Changing an antibody Fv against a NifU domain protein

The target is a bacterial NIF system FeS cluster assembly NifU C-terminal domain-containing protein.

Target sequence: MSLLDQVEAALDTIRPYLLTDGGNVSVEEITPENVVKLKLLGACGSCPMSIMTLKAGIEEAIKKAVPEITGVEAVNLTDIDDPNAVLPENLR

Starting Fv, numbered sequentially along each chain: VH: QVQLVQSGAELKKPGSSVKVSCKASGYTFTKYYMNWVKQAPGQGLEWIGRIVVFDGSTHYNQDFKDKATLTVDKSTNTAYMELSSLRSEDTAVYYCAREIFGHFPDWGQGTLVTVSS VL: DIQMTQSPSTLSASVGDRVTITCKASENIDVLLSWYQQKPGKAPKLLIYGAKNLETGVPSRFSGSGSGTDFTLTISSLQPDDFATYYCGQNLGFPATFGQGTKVEVK

Computed backbone of the complex, before any changes:
């Protein structure tokens, strides 16, 4: 089972929660340093969860299931740890 | 090793108030929501509300809206729940719980609040 | 409010038994159901989230299934550590709600 397959399996455990908020996630790549580059999809129209909280939950889910992963980055945000981060308009 | 450590048991008289603390460690406190849950003696679990730690906004179960007040102190990684106008039916164990995606993987050890005349 | 109704309320079982607990939601909650275990004097412990996903460190004898309104927690071979009260919970609807609990006790 590839590293990508393991990461996707981890994401599938939390995707039902993401879909409830009108969101999803795609894996763009896994770097040689085992950093997952992901893209946050959709918009949270009435989501109670900030982008910061969303990314933190995704990263925890991945790292718990796939300990080899060293980090998670969202490639469509300027500062994923910023509590005021907003999805780009073309991904909302 | 996420830990939520709550303040100790409280014995209170009717009409008084109590403030329960929940100190978080082992994760970034501001990135997650904190929830509070009541369990009366011999009873099940009842959700009180949650606080969005990073901005302090709160969402209360209507049954607790005039009873509980949730706050946080980011500088000490501590969440608080204050119960006002205590009555005998407020006697319960109160838990804090860290939320991820709508479920609660981490719970405090509980704080017994006893209200008696 | 979304009511969560568990069956049975109390279950007597022996070590080695297959134990099945059900939870029924009053509204469709997709797969957004969690199961918690609680022992006397202890906090609840998350076992399963998303109806079927085991939390880290939870023994594989625990499994969950279901979607929509009908959910099941199964313990394939009950162990002494499994005598406890079990709660289902949902946080899709507001407020978050829990089932009334199922006490699994020694026969």
């Amino acid at each position: 089972m590839s590293l990508l397959d393991q990461v996707e399996a981890a994401l599938d455990t939390i995707r039902p929660y993401l879909l409830t908020d009108g969101g999803n996630v795609s894996v763009e790549e896994i770097t040689p340093e085992n950093v997952v580059k992901l893209k946050l999809l959709g918009a949270c129209g009435s989501c109670p969860m900030s982008i910061m909280t969303l990314k933190a939950g995704i990263e925890e889910a991945i790292k718990k299931a796939v300990p080899e992963i060293t980090g998670v980055e969202a490639v469509n945000l300027t500062d994923i740890d910023d509590p005021n981060a907003v999805l780009p308009e073309n991904l909302r | 090793q996420v830990q939520l450590v709550q303040s100790g048991a409280e014995l209170k008289k009717p009409g008084s108030s109590v403030k329960v603390s929940c100190k978080a460690s082992g994760y970034t406190f501001t990135k997650y929501y904190m929830n509070w849950v009541k369990q009366a003696p011999g009873q099940g679990l009842e959700w009180i509300g949650r606080i969005v730690v990073f901005d302090g906004s709160t969402h209360y179960n209507q049954d607790f809206k005039d009873k509980a007040t949730l706050t946080v102190d980011k500088s000490t990684n501590t969440a608080y729940m204050e119960l006002s106008s205590l009555r005998s039916e407020d006697t319960a164990v109160y838990y804090c719980a860290r939320e991820i995606f709508g479920h609660f993987p981490d719970w405090g050890q509980g704080t017994l609040v006893t209200v008696s005349s | 409010d979304i009511q969560m109704t568990q069956s049975p309320s109390t279950l007597s079982a022996s070590v080695g038994d297959r134990v099945t607990i059900t939870c029924k939601a009053s509204e469709n909650i997709d797969v957004l159901l969690s199961w918690y275990q609680q022992k006397p004097g202890k906090a609840p412990k998350l076992l399963i989230y998303g109806a079927k996903n085991l939390e880290t460190g939870v023994p594989s004898r625990f499994s969950g299934s279901g979607s929509g309104t009908d959910f099941t927690l199964t313990i394939s071979s009950l162990q002494p550590d499994d005598f406890a009260t079990y709660y289902c919970g949902q946080n899709l609807g507001f407020p978050a709600t829990f089932g009334q609990g199922t006490k699994v006790e020694v026969k």

All structures and binding outcomes here are computed predictions, and none is an experimental measurement.

How does heavy Y33Q + heavy R98K + light T56D compare with the starting design? It ranks worse. In CDR-H1, Tyr33 hydrogen-bonds to the backbone of target Pro48 and Ser50 and rests against Met49 and Thr53, whereas glutamine only grazes Thr53. Heavy Lys98 keeps the salt bridge to target Glu60, and light Thr56 has little contact to lose, so the missing ring is the likeliest cause.

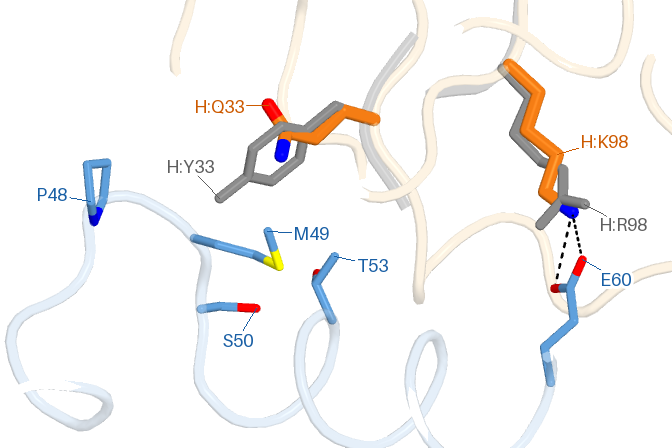
Heavy Y33Q + R98K near target Pro48, Ser50 and Glu60, with old side chains gray, new ones orange and target residues blue. Only one of the repeated predictions is pictured each time, with dashes for its possible hydrogen bonds; the text goes by what most predictions agree on, which may be fewer bonds.

What does heavy K31R + heavy F101L + light N53T do? Computed binding goes down. Phe101 in CDR-H3 lies against a hydrophobic patch on the target's helices, and the smaller leucine no longer reaches its Leu18, Met49 or Ile58. Heavy Arg31 loses lysine's salt bridge to target Asp81 and approaches the like-charged Lys55, while light Thr53 loses a hydrogen bond to target Thr13. Any of these could contribute.

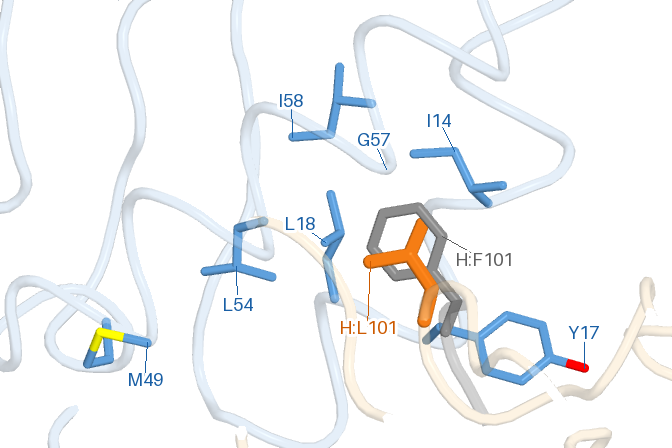
Heavy F101L among target Ile14, Tyr17, Leu18, Met49 and Ile58.

How does heavy K31V + light L32F + light N53Y fare? It ranks far worse, and the complex cannot be placed reliably. Valine cannot reproduce the salt bridge from heavy Lys31 to target Asp81. The two larger light-chain side chains may also crowd the target helix carrying Thr13, Pro16 and Tyr17.

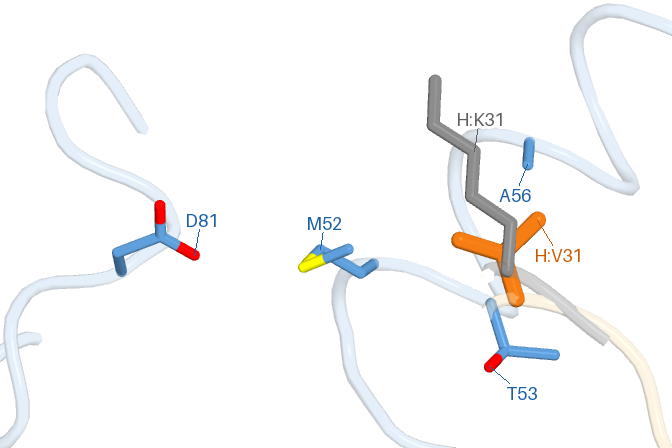
Heavy K31V near target Met52, Thr53, Ala56 and Asp81.

What follows from heavy F101L + light Y49L + light E55N? Computed binding goes down sharply, leaving no dependable structure. Besides shrinking heavy Phe101, this variant removes the framework hydroxyl that bonds to target Thr13 and the CDR-L2 charge that pairs with target Lys64. The losses plausibly add up.

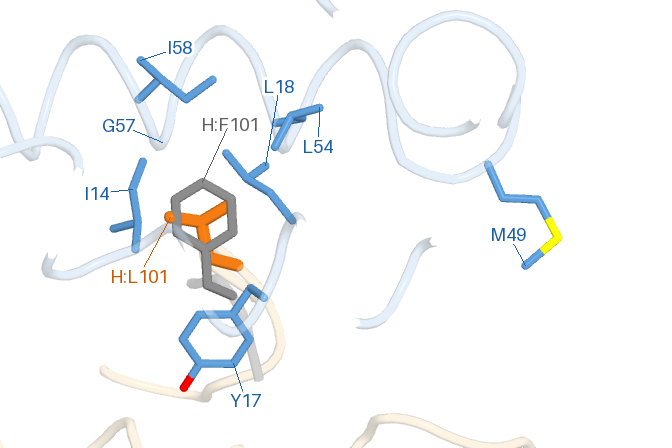
Heavy F101L beside target Tyr17, Leu54, Gly57 and Ile58.

What about heavy I100F + F101N, neighbors in CDR-H3? The pair is predicted to be very damaging, and its binding geometry is uncertain. Asparagine would offer a small polar group to the hydrophobic patch, while a ring at position 100 would add bulk beside target Glu60.

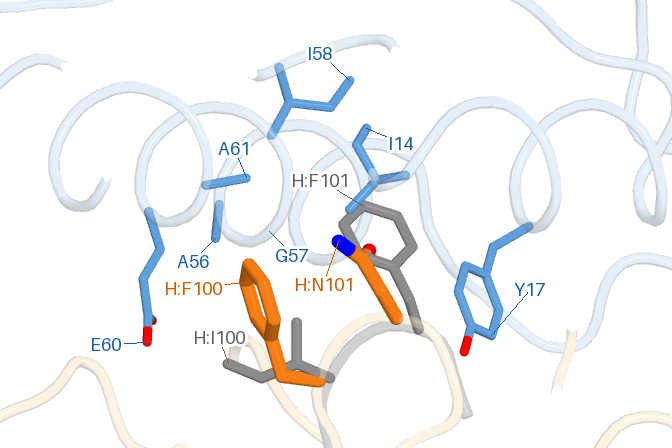
Heavy I100F + F101N overlaid on the earlier design's pose, near target Tyr17, Ile58 and Glu60.

Where does light L32T + Y49L rank? Far worse, with no trustworthy placement. In the starting design, Leu32 of CDR-L1 covers target Pro16, Tyr17 and Thr20, and light Tyr49 both touches and hydrogen-bonds to target Thr13. Shortening both probably loosens the light chain's hold on this helix.

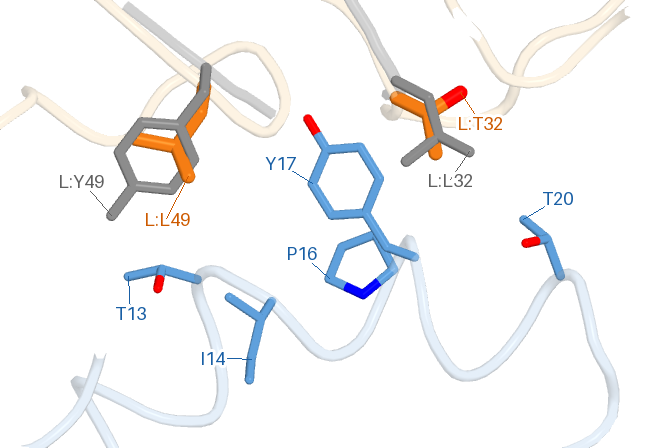
Light L32T + Y49L along target Thr13, Pro16, Tyr17 and Thr20.

What is the effect of heavy I100L + light G50R + light E55D? Computed binding goes down steeply, and the new contacts cannot be read with confidence. Light Gly50 hydrogen-bonds through its backbone to target Tyr17, a close approach that may leave no room for arginine. Aspartate keeps the charge of light Glu55 but may fall short of target Lys64.

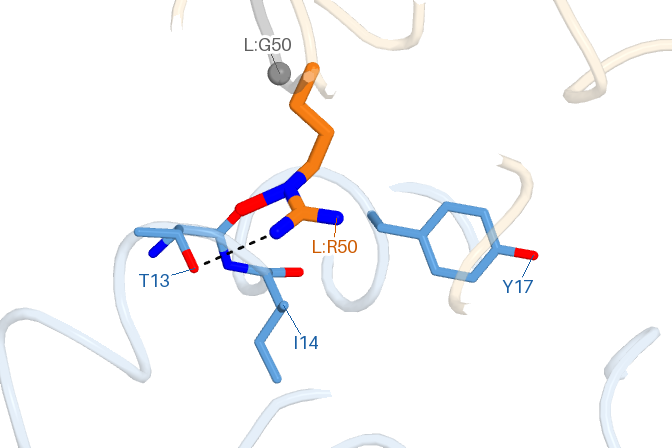
Light G50R near target Thr13, Ile14 and Tyr17.

How does the design respond to heavy F54Y + heavy F101W + light N53W? It ranks far worse and has no well-defined orientation on the target. Each change enlarges a contact residue: heavy Phe54 against target Met52 and Pro83, heavy Phe101 on the hydrophobic patch, and light Asn53 against target Thr13. Crowding is a reasonable guess.

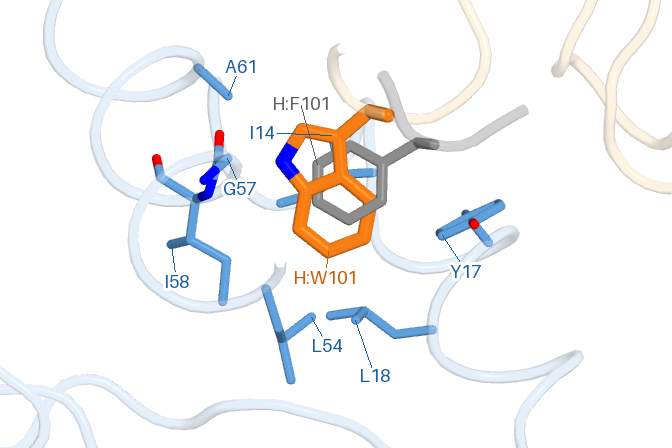
Heavy F101W among target Ile14, Tyr17, Leu18 and Ile58.

What happens with heavy R98Y + I100D + F101Y? These CDR-H3 changes are predicted to be strongly damaging, and no reliable complex emerges. Target Glu60 would lose its positive partner and gain an acidic neighbor. The new hydroxyl at heavy position 101 may also be costly to bury.

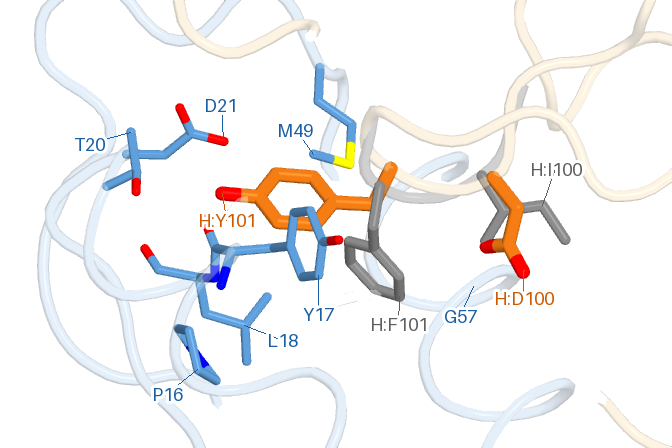
Heavy I100D + F101Y overlaid on the earlier design's pose, near target Tyr17, Leu18, Asp21 and Gly57.

How does heavy F54L + light E55V turn out? It ranks far worse, with its placement in doubt. Leucine in CDR-H2 offers less surface to target Met52 and Pro83, and valine cannot form a salt bridge with target Lys64. Their shares of the loss cannot be separated.

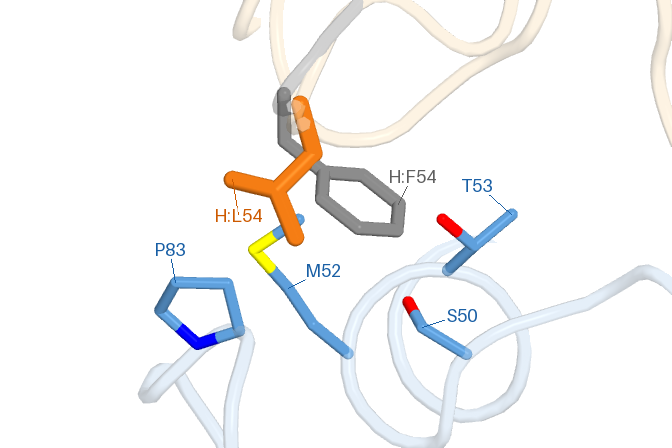
Heavy F54L overlaid on the earlier design's pose, near target Ser50, Met52 and Pro83.

What does heavy V52T + G102K do? Computed binding goes up, and this becomes the best design so far. Neither original residue makes lasting contact. Now Lys102 in CDR-H3 lies against target Tyr17, while Thr52 in CDR-H2 just brushes target Met49. Lysine's long hydrocarbon stem suits an aromatic surface and may explain the gain, though it is not tested alone. Elsewhere, target Met49 trades contact with heavy Phe101 for heavy Phe54, and heavy Tyr33 loses its hydrogen bond to target Pro48.

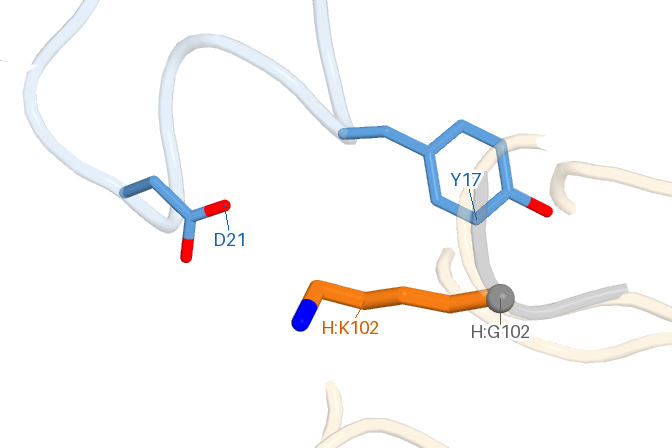
Heavy G102K beside target Tyr17 and Asp21.

With that pair kept, how does heavy I100L + heavy H103F + light L92R fare? It ranks better, and all three changes carry forward. Heavy Leu100 touches target Gly57 as well as Glu60, and heavy Phe103 meets target Tyr17 with a less polar ring. In CDR-L3, Arg92 hydrogen-bonds to target Thr20, which leucine only skims. Together these appear to outweigh a lost contact between heavy Phe101 and target Leu54.

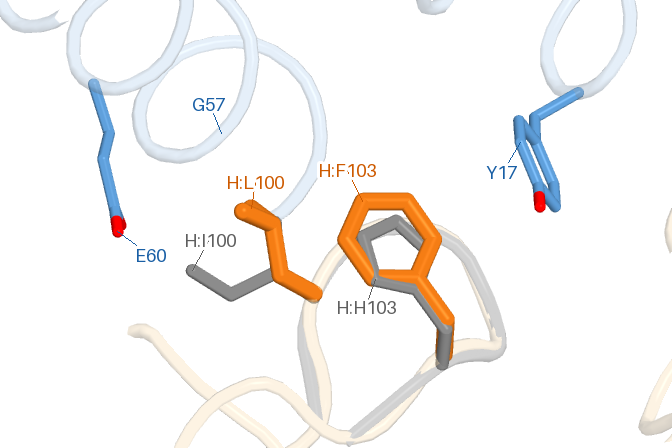
Heavy I100L + H103F near target Tyr17, Gly57 and Glu60.

What comes of adding heavy Y32F + heavy E99Q + light T56F? The set is predicted to be advantageous and gives the best design so far. Phe32 in CDR-H1 still rests on target Ala56 but gives up tyrosine's hydrogen bonds to Ala56 and Glu60, and heavy Tyr33 loses contact with target Thr53. Neither heavy Gln99 nor light Phe56 consistently touches the target. The contacts do not explain the gain, although removing a negative charge from CDR-H3 might matter.

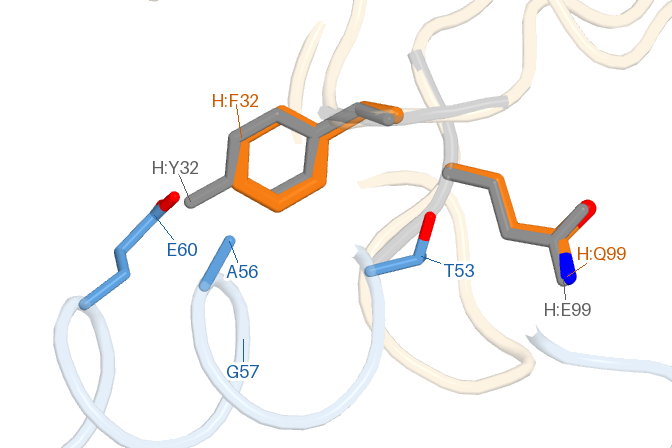
Heavy Y32F + E99Q with target Thr53, Ala56, Gly57 and Glu60.

How does heavy F32R + heavy K102N + light E55Y compare with that design? It ranks worse. In the best design so far, heavy Lys102 also touches target Thr20 and forms a salt bridge with Asp21, whereas asparagine keeps only the Tyr17 contact. Light Tyr55 replaces the salt bridge to target Lys64 with a hydrogen bond, and hydrogen bonds from heavy Lys31 and light Arg92 disappear. Heavy Arg32 gains a salt bridge to target Glu60 and a hydrogen bond to Ala56, apparently too little to compensate.

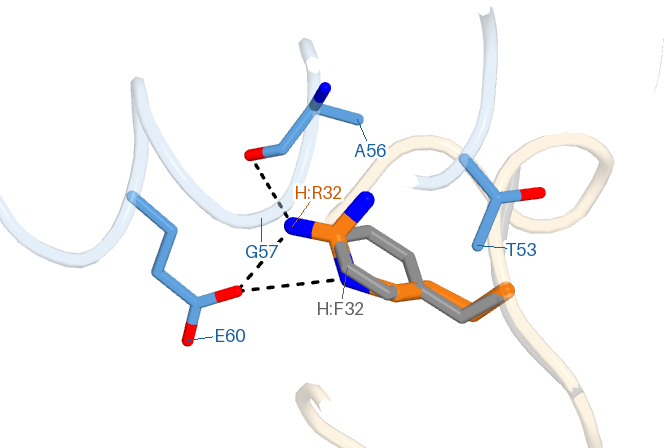
Heavy F32R near target Thr53, Ala56 and Glu60.

What is the result of heavy F32Y + heavy K102D + light L32Y? Computed binding goes down a long way. Heavy Asp102 loses the salt bridge to target Asp21 and may repel it. Light Tyr32 gains a hydrogen bond to the backbone of target Pro16 but leaves Thr20, which also loses its bond to light Arg92. Heavy Phe101 loses target Leu18 and Ile58 while regaining Met49. The restored hydrogen bonds of heavy Tyr32 seem unable to offset this disruption.

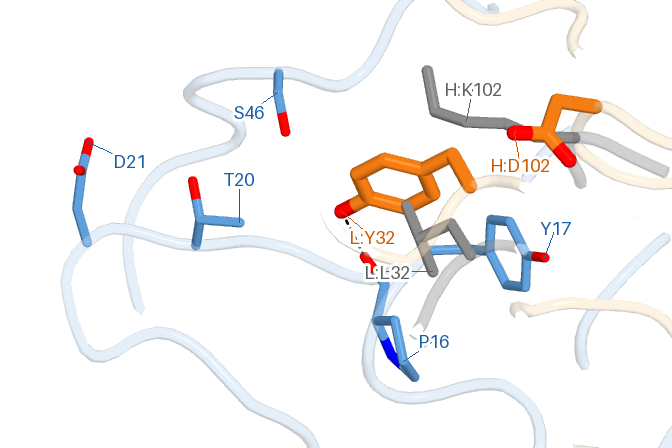
Heavy K102D + light L32Y near target Pro16, Tyr17, Thr20 and Asp21.

Where does heavy F54L + F103V rank? Worse than the best design so far. Heavy Leu54 keeps target Met52 but misses Pro83, heavy Val103 still touches target Tyr17, and light Arg92 loses its hydrogen bond to target Thr20. The smaller side chains probably cover these surfaces less fully than rings do.

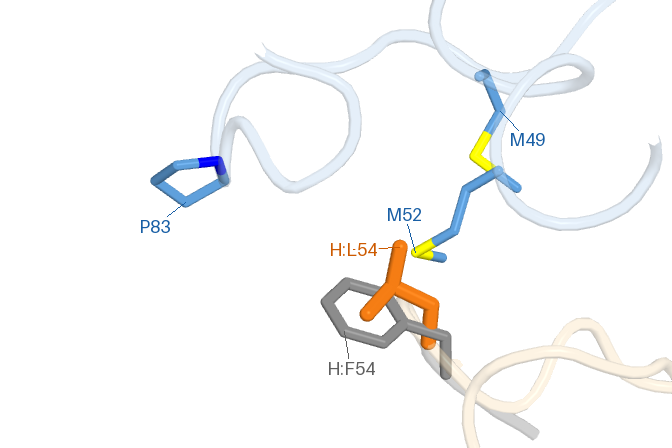
Heavy F54L beside target Met49, Met52 and Pro83.

The best design overall carries heavy Y32F + V52T + E99Q + I100L + G102K + H103F and light T56F + L92R. It ranks far better than the start, and its interface is predicted with confidence.

Its sequence: VH: QVQLVQSGAELKKPGSSVKVSCKASGYTFTKFYMNWVKQAPGQGLEWIGRITVFDGSTHYNQDFKDKATLTVDKSTNTAYMELSSLRSEDTAVYYCARQLFKFFPDWGQGTLVTVSS VL: DIQMTQSPSTLSASVGDRVTITCKASENIDVLLSWYQQKPGKAPKLLIYGAKNLEFGVPSRFSGSGSGTDFTLTISSLQPDDFATYYCGQNRGFPATFGQGTKVEVK

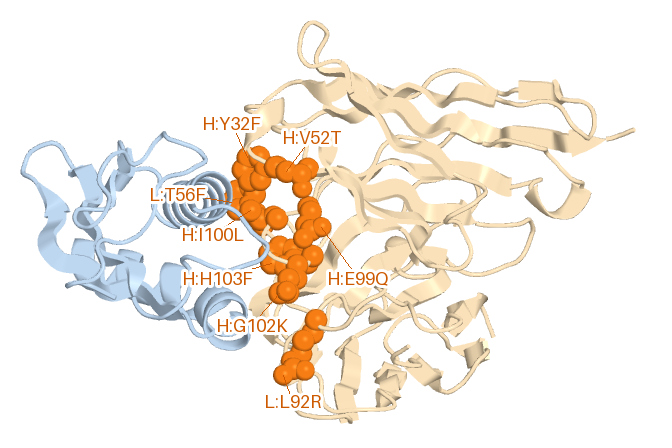
The final complex, with the target pale blue, the binder pale orange and side chains that differ from the start as orange spheres.

The predictions favor a binder whose CDR-H3 covers the target's helices with well-fitted hydrophobic side chains. Heavy Phe101 meets target Ile14, Tyr17, Leu18, Gly57 and Ile58, flanked by heavy Leu100 and Phe103. Every variant replacing Phe101 ranks worse, though each carries other changes too. Aromatic residues at heavy 33 and 54 are also favored: in the final model, Tyr33 again hydrogen-bonds to target Pro48, and Phe54 covers target Met52 and Pro83.

Around this center, the predictions favor complementary charges: heavy Lys102 for target Asp21, heavy Arg98 for target Glu60, and light Glu55 for target Lys64. Along the target helix from Thr13 to Thr20, they favor a compact, nonpolar light Leu32, a tiny light Gly50, and hydrogen bonds from light Tyr49, Asn53 and Arg92. Since the changes come in groups, the cautions are inferences: avoid polar or resized residues at heavy 101, an acid facing target Asp21, loss of the charge facing target Lys64, and extra bulk at light 32, 50 and 53.